Scientist: The target is a secretion system C-terminal sorting domain-containing protein from Bacteroidota.

Target sequence: MNLNKAIFLVALLTVAHFSYGQFREEGFGHNSPDLIKQVQVYPNPAIEFLSLKFETPQARKVRLTVYNILGNTLEVETEIVDEHEIKLKVKELATGYYFVSVRDEQAGLRGTYKFLKR

Starting nanobody, numbered sequentially along the chain: DVQLVESGGGLVQPGGSLRLSCAASGFTFSYSLMGWFRQAPGKEREFIGAIVVAIGETYYAVSEKGRFTISRDNSKNTLYLQMNSLRPEDTAVYYCAAATSFDYDIYDPESYDYWGQGTLVTVSS

Structure prediction before any mutation:
């Protein structure tokens, strides 16, 4: 099978996958009206910082709370990079799992994300 | 061994209320994501809502917001589902589920590693 036939077969599979993905969007996708959409949380594991990148310009509108695995709140310094990104300075946290809760109080939107600190 | 045991199902009249319990054992309850799902006869399993147990944050399917409340009691390793204003359409087997790894998507049933046996709720006149 030459390269053009392989690309064509991949394209056919992509079309079928796209149709299947469209079903999923109409099904059980993200059905929570109070969820902040499309937040990227990286790197995971985190060493010195954890970035939260928002699809919309929410960085100045959100409140972040960091929790350890036992549910205790932790004070963690943050830096607003731009309207779409906040960095958490996690260097001083002990190695382990954490949650970051993100809330946009005015929009009534929220999300909770986990990360591993190393 | 991980076990999830639902209870509290039964027959209830339309407009009534019911509280389901899910007793959990064999894993650290406070580190988990716990969810409620239901399956009506002949239908696909449906997400109801979930709770991040450590912090108490809850998430609900759009269709169930306002009628159902998820809570937990960490001292009893127990998850709850309070259902109000019940309708015949709520008739289903209700399942609790647990995600014990930290690589999860709250809304994706494949993120839940453990499932209970289910408890039947029938809403009928």
């Amino acid at each position: 099978m030459n390269l053009n036939k392989a690309i064509f077969l991949v394209a056919l599979l992509t079309v079928a996958h796209f149709s299947y993905g469209q079903f999923r969007e109409e099904g059980f996708g993200h059905n929570s009206p109070d969820l902040i959409k499309q937040v990227q949380v990286y790197p995971n594991p985190a060493i010195e910082f954890l970035s939260l990148k928002f699809e919309t310009p929410q960085a100045r509108k959100v409140r972040l709370t960091v929790y350890n695995i036992l549910g205790n709140t932790l004070e963690v310094e943050t830096e607003i990079v731009d309207e779409h990104e906040i960095k958490l300075k996690v260097k001083e946290l002990a190695t382990g799992y954490y949650f970051v809760s993100v809330r946009d109080e005015q929009a009534g939107l929220r999300g909770t994300y986990k990360f591993l600190k190393r | 061994d991980v076990q999830l045991v639902e209870s509290g199902g039964g027959l209830v009249q339309p407009g009534g209320s019911l509280r389901l319990s899910c007793a959990a054992s064999g894993f650290t309850f406070s580190y988990s994501l716990m969810g409620w799902f239901r399956q009506a006869p002949g239908k696909e399993r449906e997400f109801i809502g979930a709770i991040v147990v450590a912090i108490g944050e809850t998430y609900y399917a759009v269709s169930e917001k306002g009628r159902f409340t998820i809570s937990r009691d960490n001292s009893k390793n127990t998850l709850y589902l309070q259902m109000n204003s019940l309708r015949p359409e709520d008739t289903a087997v209700y399942y609790c589920a647990a995600a014990t790894s930290f690589d999860y998507d709250i809304y994706d049933p494949e993120s839940y590693d453990y499932w209970g046996q289910g408890t039947l709720v029938t809403v009928s006149s």

Colleague: Every structure and binding outcome here is a prediction, with no measured affinity behind it.

Scientist: The first variant changes binder Asp103 to Phe and Asp105 to Asn, both in CDR3. Asp103 only grazes target Lys114, and Asp105 has no stable partner. What happens?

Colleague: By the model, binding is about as likely as before, so the starting design remains the parent. Phe103 rests against target Phe99 and Lys114, but the pose shifts and binder Phe102 loses those same two contacts. The gains and losses may cancel.

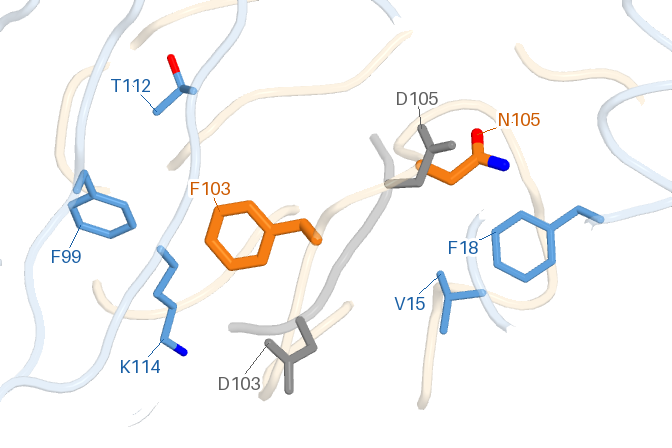
Asp103 to Phe and Asp105 to Asn with target Phe99, Thr112 and Lys114, showing old side chains in gray, new ones in orange and target residues in blue. Each close-up shows one of several predicted models, with close polar atoms joined by dashes; the text goes by what most predictions agree on, which may be fewer bonds.

Scientist: What about binder Tyr59 to Arg with Phe102 to Tyr? Tyr59, in CDR2, touches target Leu35 and Gly111 and hydrogen-bonds to Thr112. Phe102 lies against target Ile69, Tyr97, Phe99 and Lys114, with a backbone hydrogen bond to that lysine.

Colleague: The model rates this pair less likely to bind and gives no reliable pose. Both mutations make a packing residue more polar, and either could be responsible.

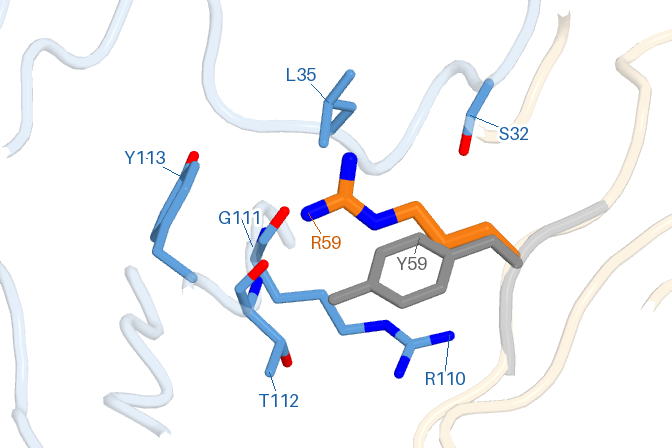
Tyr59 to Arg, with target Leu35, Arg110, Gly111 and Thr112.

Scientist: Binder Glu57, in CDR2, forms a salt bridge with target Arg110. How does Glu57 to Val fare?

Colleague: Predicted binding becomes less likely. The variant's placement is uncertain, but valine has no charge to pair with the arginine, which plausibly explains the loss.

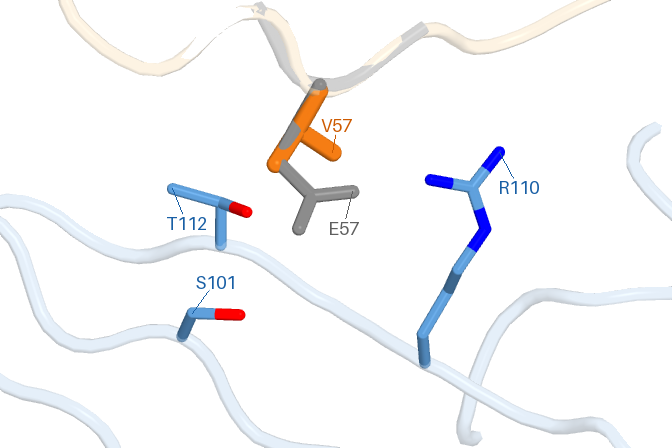
Glu57 to Val, with target Ser101, Arg110 and Thr112.

Scientist: Take Val52 to Gln with Tyr59 to Asp, both in CDR2. Val52 touches target Phe99, while Tyr59 meets target Leu35, Gly111 and Thr112.

Colleague: That variant is less likely to bind, by the model, and has no dependable pose. Polar replacements probably suit those greasy contacts poorly, though their separate effects are unknown here.

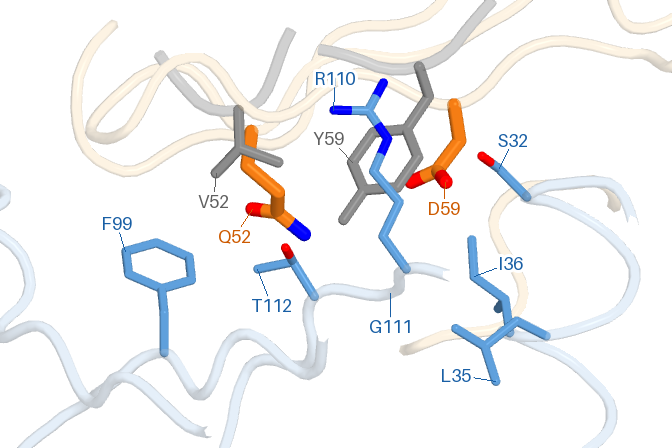
Val52 to Gln and Tyr59 to Asp, with target Leu35, Phe99, Arg110 and Thr112.

Scientist: In CDR1, Tyr31 leans on target Ile69 and Leu70. What does Tyr31 to Asn do?

Colleague: It leaves the modelled chance of binding about the same and isn't carried forward. The ring may be dispensable, but without a trustworthy pose I can't say what asparagine touches.

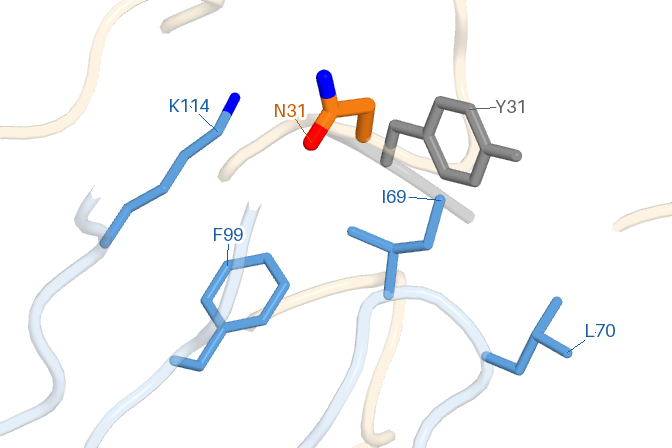
Tyr31 to Asn, with target Ile69 and Leu70.

Scientist: And binder Glu57 to Arg with Tyr104 to Phe? Glu57 pairs with target Arg110, and Tyr104, in CDR3, lies against target Lys114.

Colleague: Binding is less likely in the prediction, and the pose is unresolved. An arginine facing target Arg110 could be repelled, although removing the tyrosine's hydroxyl may also matter.

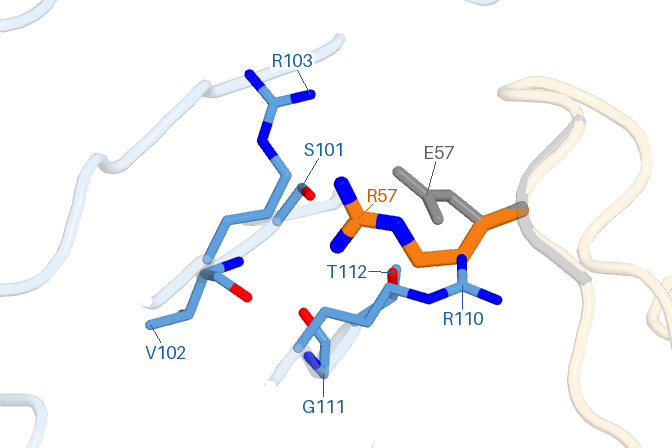
Glu57 to Arg, with target Arg103, Arg110 and Thr112.

Scientist: Suppose the only mutation is binder Glu57 to Leu, again at the salt bridge with target Arg110.

Colleague: The model finds it less likely to bind and can't place it firmly. Leucine is roughly as large as glutamate, suggesting that bulk doesn't substitute for the carboxylate.

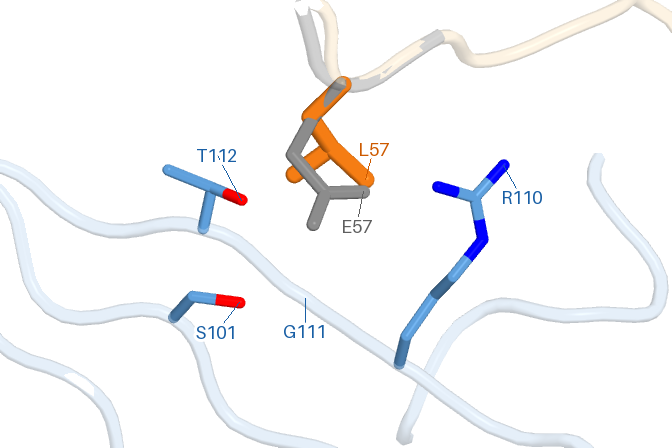
Glu57 to Leu, with target Ser101, Arg110 and Thr112.

Scientist: What of binder Val52 to Leu with Asp103 to Ser? Val52 sits against target Phe99, and Asp103 brushes target Lys114.

Colleague: Together they make binding less likely, by the model, with no clear pose. Leucine's different branching might fit poorly, or the lost charge near the lysine might count. This pair can't separate the two.

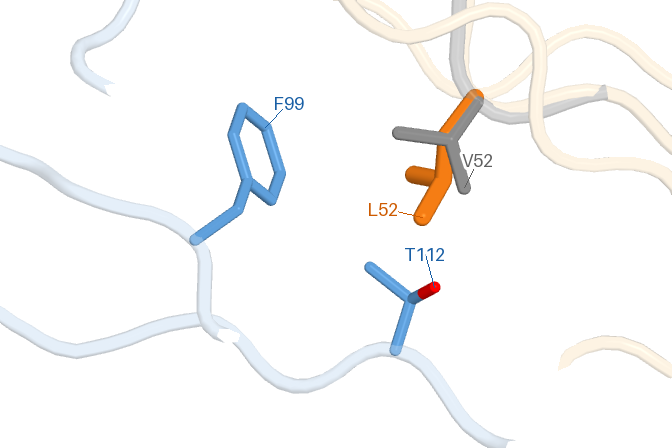
Val52 to Leu, with target Phe99 and Thr112.

Scientist: Binder Asp105 has no lasting contact with the target. How about Asp105 to Ala?

Colleague: It is predicted to be about as likely to bind as the parent, which stays. The pose shifts, but alanine finds no steady partner either, so this side chain seems to contribute little here.

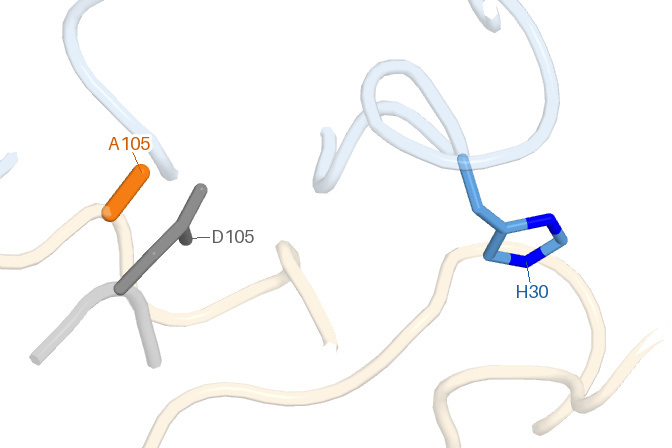
Asp105 to Ala, with target His30.

Scientist: What does binder Glu57 to Ala do, shortening the side chain that reaches target Arg110?

Colleague: The variant comes out less likely to bind in the model, and its placement is doubtful. Valine, leucine and alanine all fall short alone, so the missing acidic group is the simplest explanation.

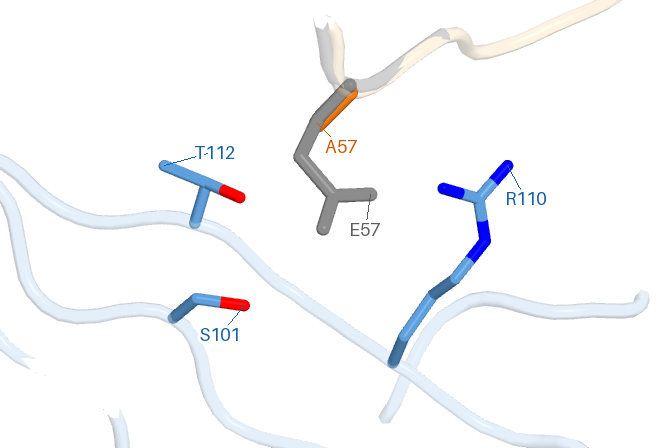
Glu57 to Ala, with target Ser101, Arg110 and Thr112.

Scientist: Consider binder Phe102 to Glu. The ring sits among target Ile69, Tyr97, Phe99 and Lys114.

Colleague: The computed likelihood of binding hardly changes, and the parent is kept. No reliable pose emerges, and the old contacts don't explain why such a different side chain is tolerated.

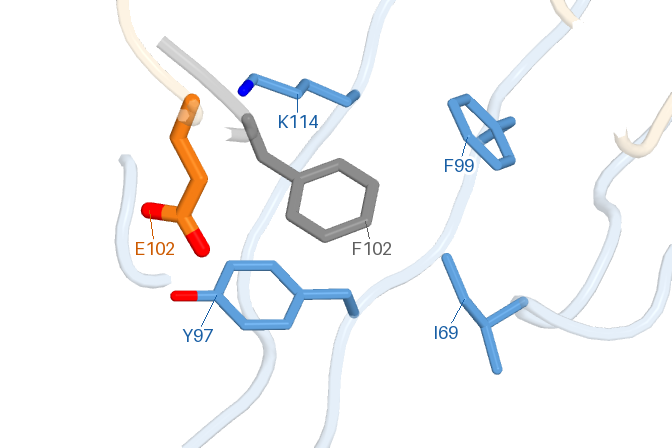
Phe102 to Glu, with target Ile69, Tyr97, Phe99 and Lys114.

Scientist: Binder Tyr104 rests on target Lys114. What happens with Tyr104 to Trp?

Colleague: By the model, it is far more likely to bind, and it becomes the parent. Trp104 contacts both Phe99 and Lys114 on the target and hydrogen-bonds to the backbone of Thr112. The larger indole probably spans that surface better while offering an NH as a donor.

The pose shifts too. Binder Tyr31 gains target Tyr97, binder Ala54 gains target Ile69, and binder Glu57 hydrogen-bonds to target Thr112, while binder Phe102 leaves target Phe99.

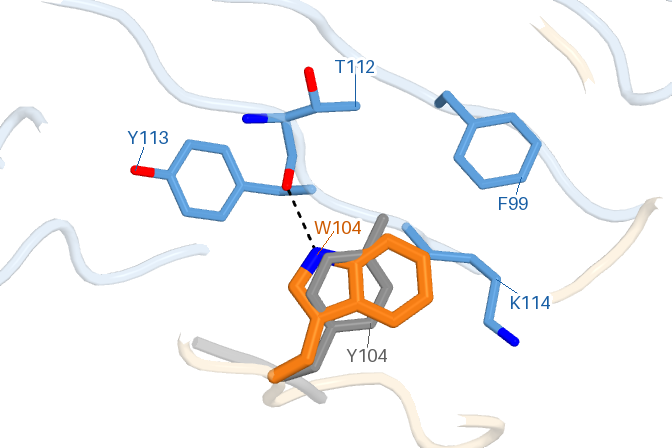
Tyr104 to Trp, with target Phe99, Thr112 and Lys114.

Scientist: In this parent, binder Tyr59 touches target Arg110 and Gly111 and hydrogen-bonds to the backbone and side chain of Thr112. How does Tyr59 to Arg do alone?

Colleague: Binding is far less likely, according to the model, which settles on no pose. Arginine probably disrupts the ring's packing while bringing positive charge next to target Arg110.

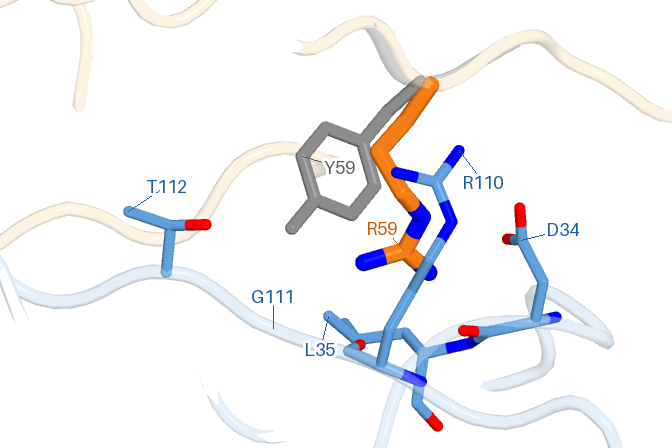
Tyr59 to Arg, with target Leu35, Arg110, Gly111 and Thr112.

Scientist: In CDR3, Ile106 makes only glancing contact with target Thr112. What about Ile106 to Pro?

Colleague: This one is more likely to bind in the prediction, so Pro106 joins Trp104 in the parent. Proline settles against target Leu35, and its rigid ring may steady the loop. The gain comes despite a pose shift that costs binder Tyr59 its hydrogen bonds to target Thr112, and framework Val62 its contact with target Pro33.

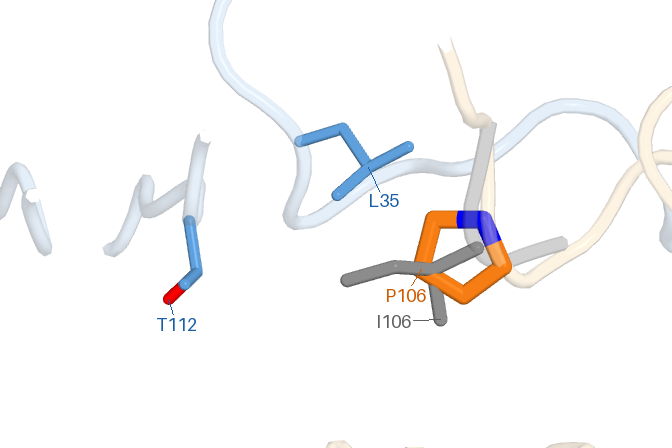
Ile106 to Pro, with target Leu35 and Thr112.

Scientist: Binder Asp105 now skims target Ser32 and Leu35. What follows from Asp105 to Trp?

Colleague: The model makes it far less likely to bind. Tryptophan reaches target Arg24, Ile36 and Lys37, but the pose moves and binder Tyr107 loses target Ser32 and Leu35. Alanine was tolerated in the starting design, so I suspect the bulk disturbs the neighboring contacts.

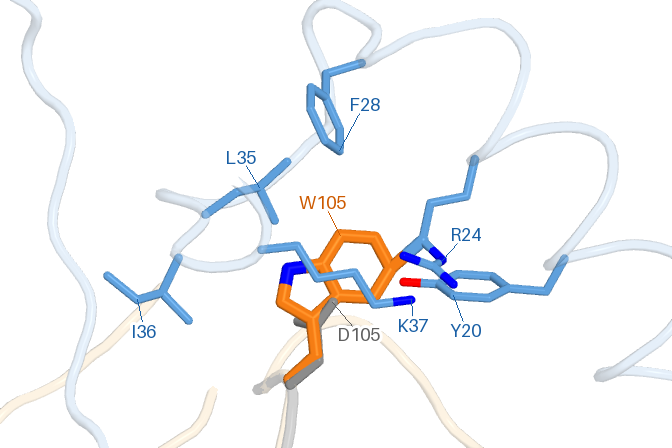
Asp105 to Trp, with target Arg24, Leu35, Ile36 and Lys37.

Scientist: And binder Tyr59 to Asp by itself? The tyrosine currently lies against target Leu35 and Arg110.

Colleague: It is far less likely to bind, by the model, and can't be placed reliably. This parent already lacks the tyrosine's hydrogen bonds to target Thr112, so lost ring packing is a plausible cause for both aspartate and arginine.

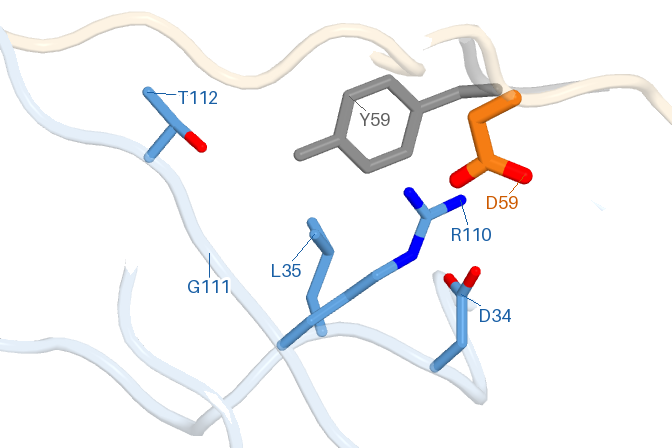
Tyr59 to Asp, with target Asp34, Leu35 and Arg110.

Scientist: How about binder Tyr31 to Leu with Val52 to Ile? Tyr31 touches target Ile69 and Tyr97, and its backbone hydrogen-bonds to target Lys114. Val52 meets target Phe99 and Thr112.

Colleague: Predicted binding becomes more likely, and both mutations are kept. The new residues retain the same partners, while the pose shifts and binder Tyr107 gains target Asn31. The aliphatic side chains may fit these largely hydrophobic patches more snugly, but neither can be credited alone.

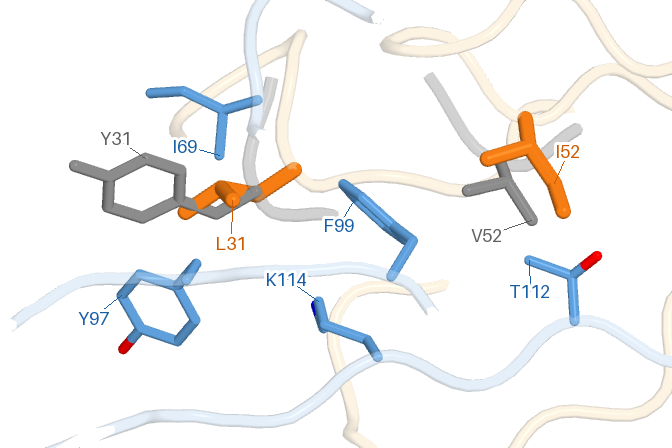
Tyr31 to Leu and Val52 to Ile, with target Ile69, Tyr97, Phe99, Thr112 and Lys114.

Scientist: Which design ranks highest overall?

Colleague: The one combining Tyr31 to Leu, Val52 to Ile, Tyr104 to Trp and Ile106 to Pro. By the model, it is far more likely to bind than the start, and its interface is confidently predicted.

Its sequence: DVQLVESGGGLVQPGGSLRLSCAASGFTFSLSLMGWFRQAPGKEREFIGAIIVAIGETYYAVSEKGRFTISRDNSKNTLYLQMNSLRPEDTAVYYCAAATSFDWDPYDPESYDYWGQGTLVTVSS

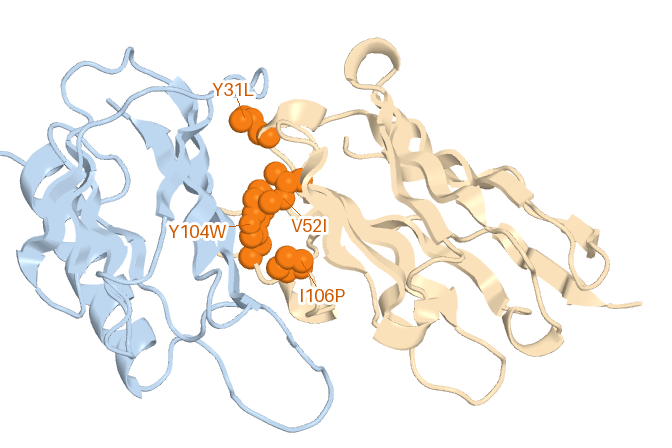
The whole final complex, with the target in pale blue, the binder in pale orange and the mutated side chains as orange spheres.

Scientist: So what does this target want from a binder?

Colleague: The predictions favor hydrophobic cover over the target's strands around Tyr97, Phe99 and Lys114, supported by hydrogen bonds. Tryptophan at binder position 104 is the clearest case, combining broad packing with a bond to the target backbone. Binder Leu31 and Ile52 are favored as a pair, and the backbones of binder Leu31, Thr100 and Ser101 all bond to target Lys114. Binder Phe102 also packs widely here, though the tolerance of glutamate in the starting design leaves the need for its ring uncertain.

Near target Arg110 and Thr112, the predictions favor tyrosine at binder position 59 and glutamate at 57. That glutamate pairs with the arginine at the start and hydrogen-bonds to the threonine in the final design. Against the target loop from Asn31 to Leu35, they favor a compact proline at binder position 106, flanked by Asp105 and Tyr107, which hydrogen-bond to target Ser32 and Asp34 respectively.

The binder changes they disfavor are removing the acid at 57, replacing the ring at 59 with a charged side chain, and putting something as bulky as tryptophan at 105, where new contacts come at a neighbor's expense.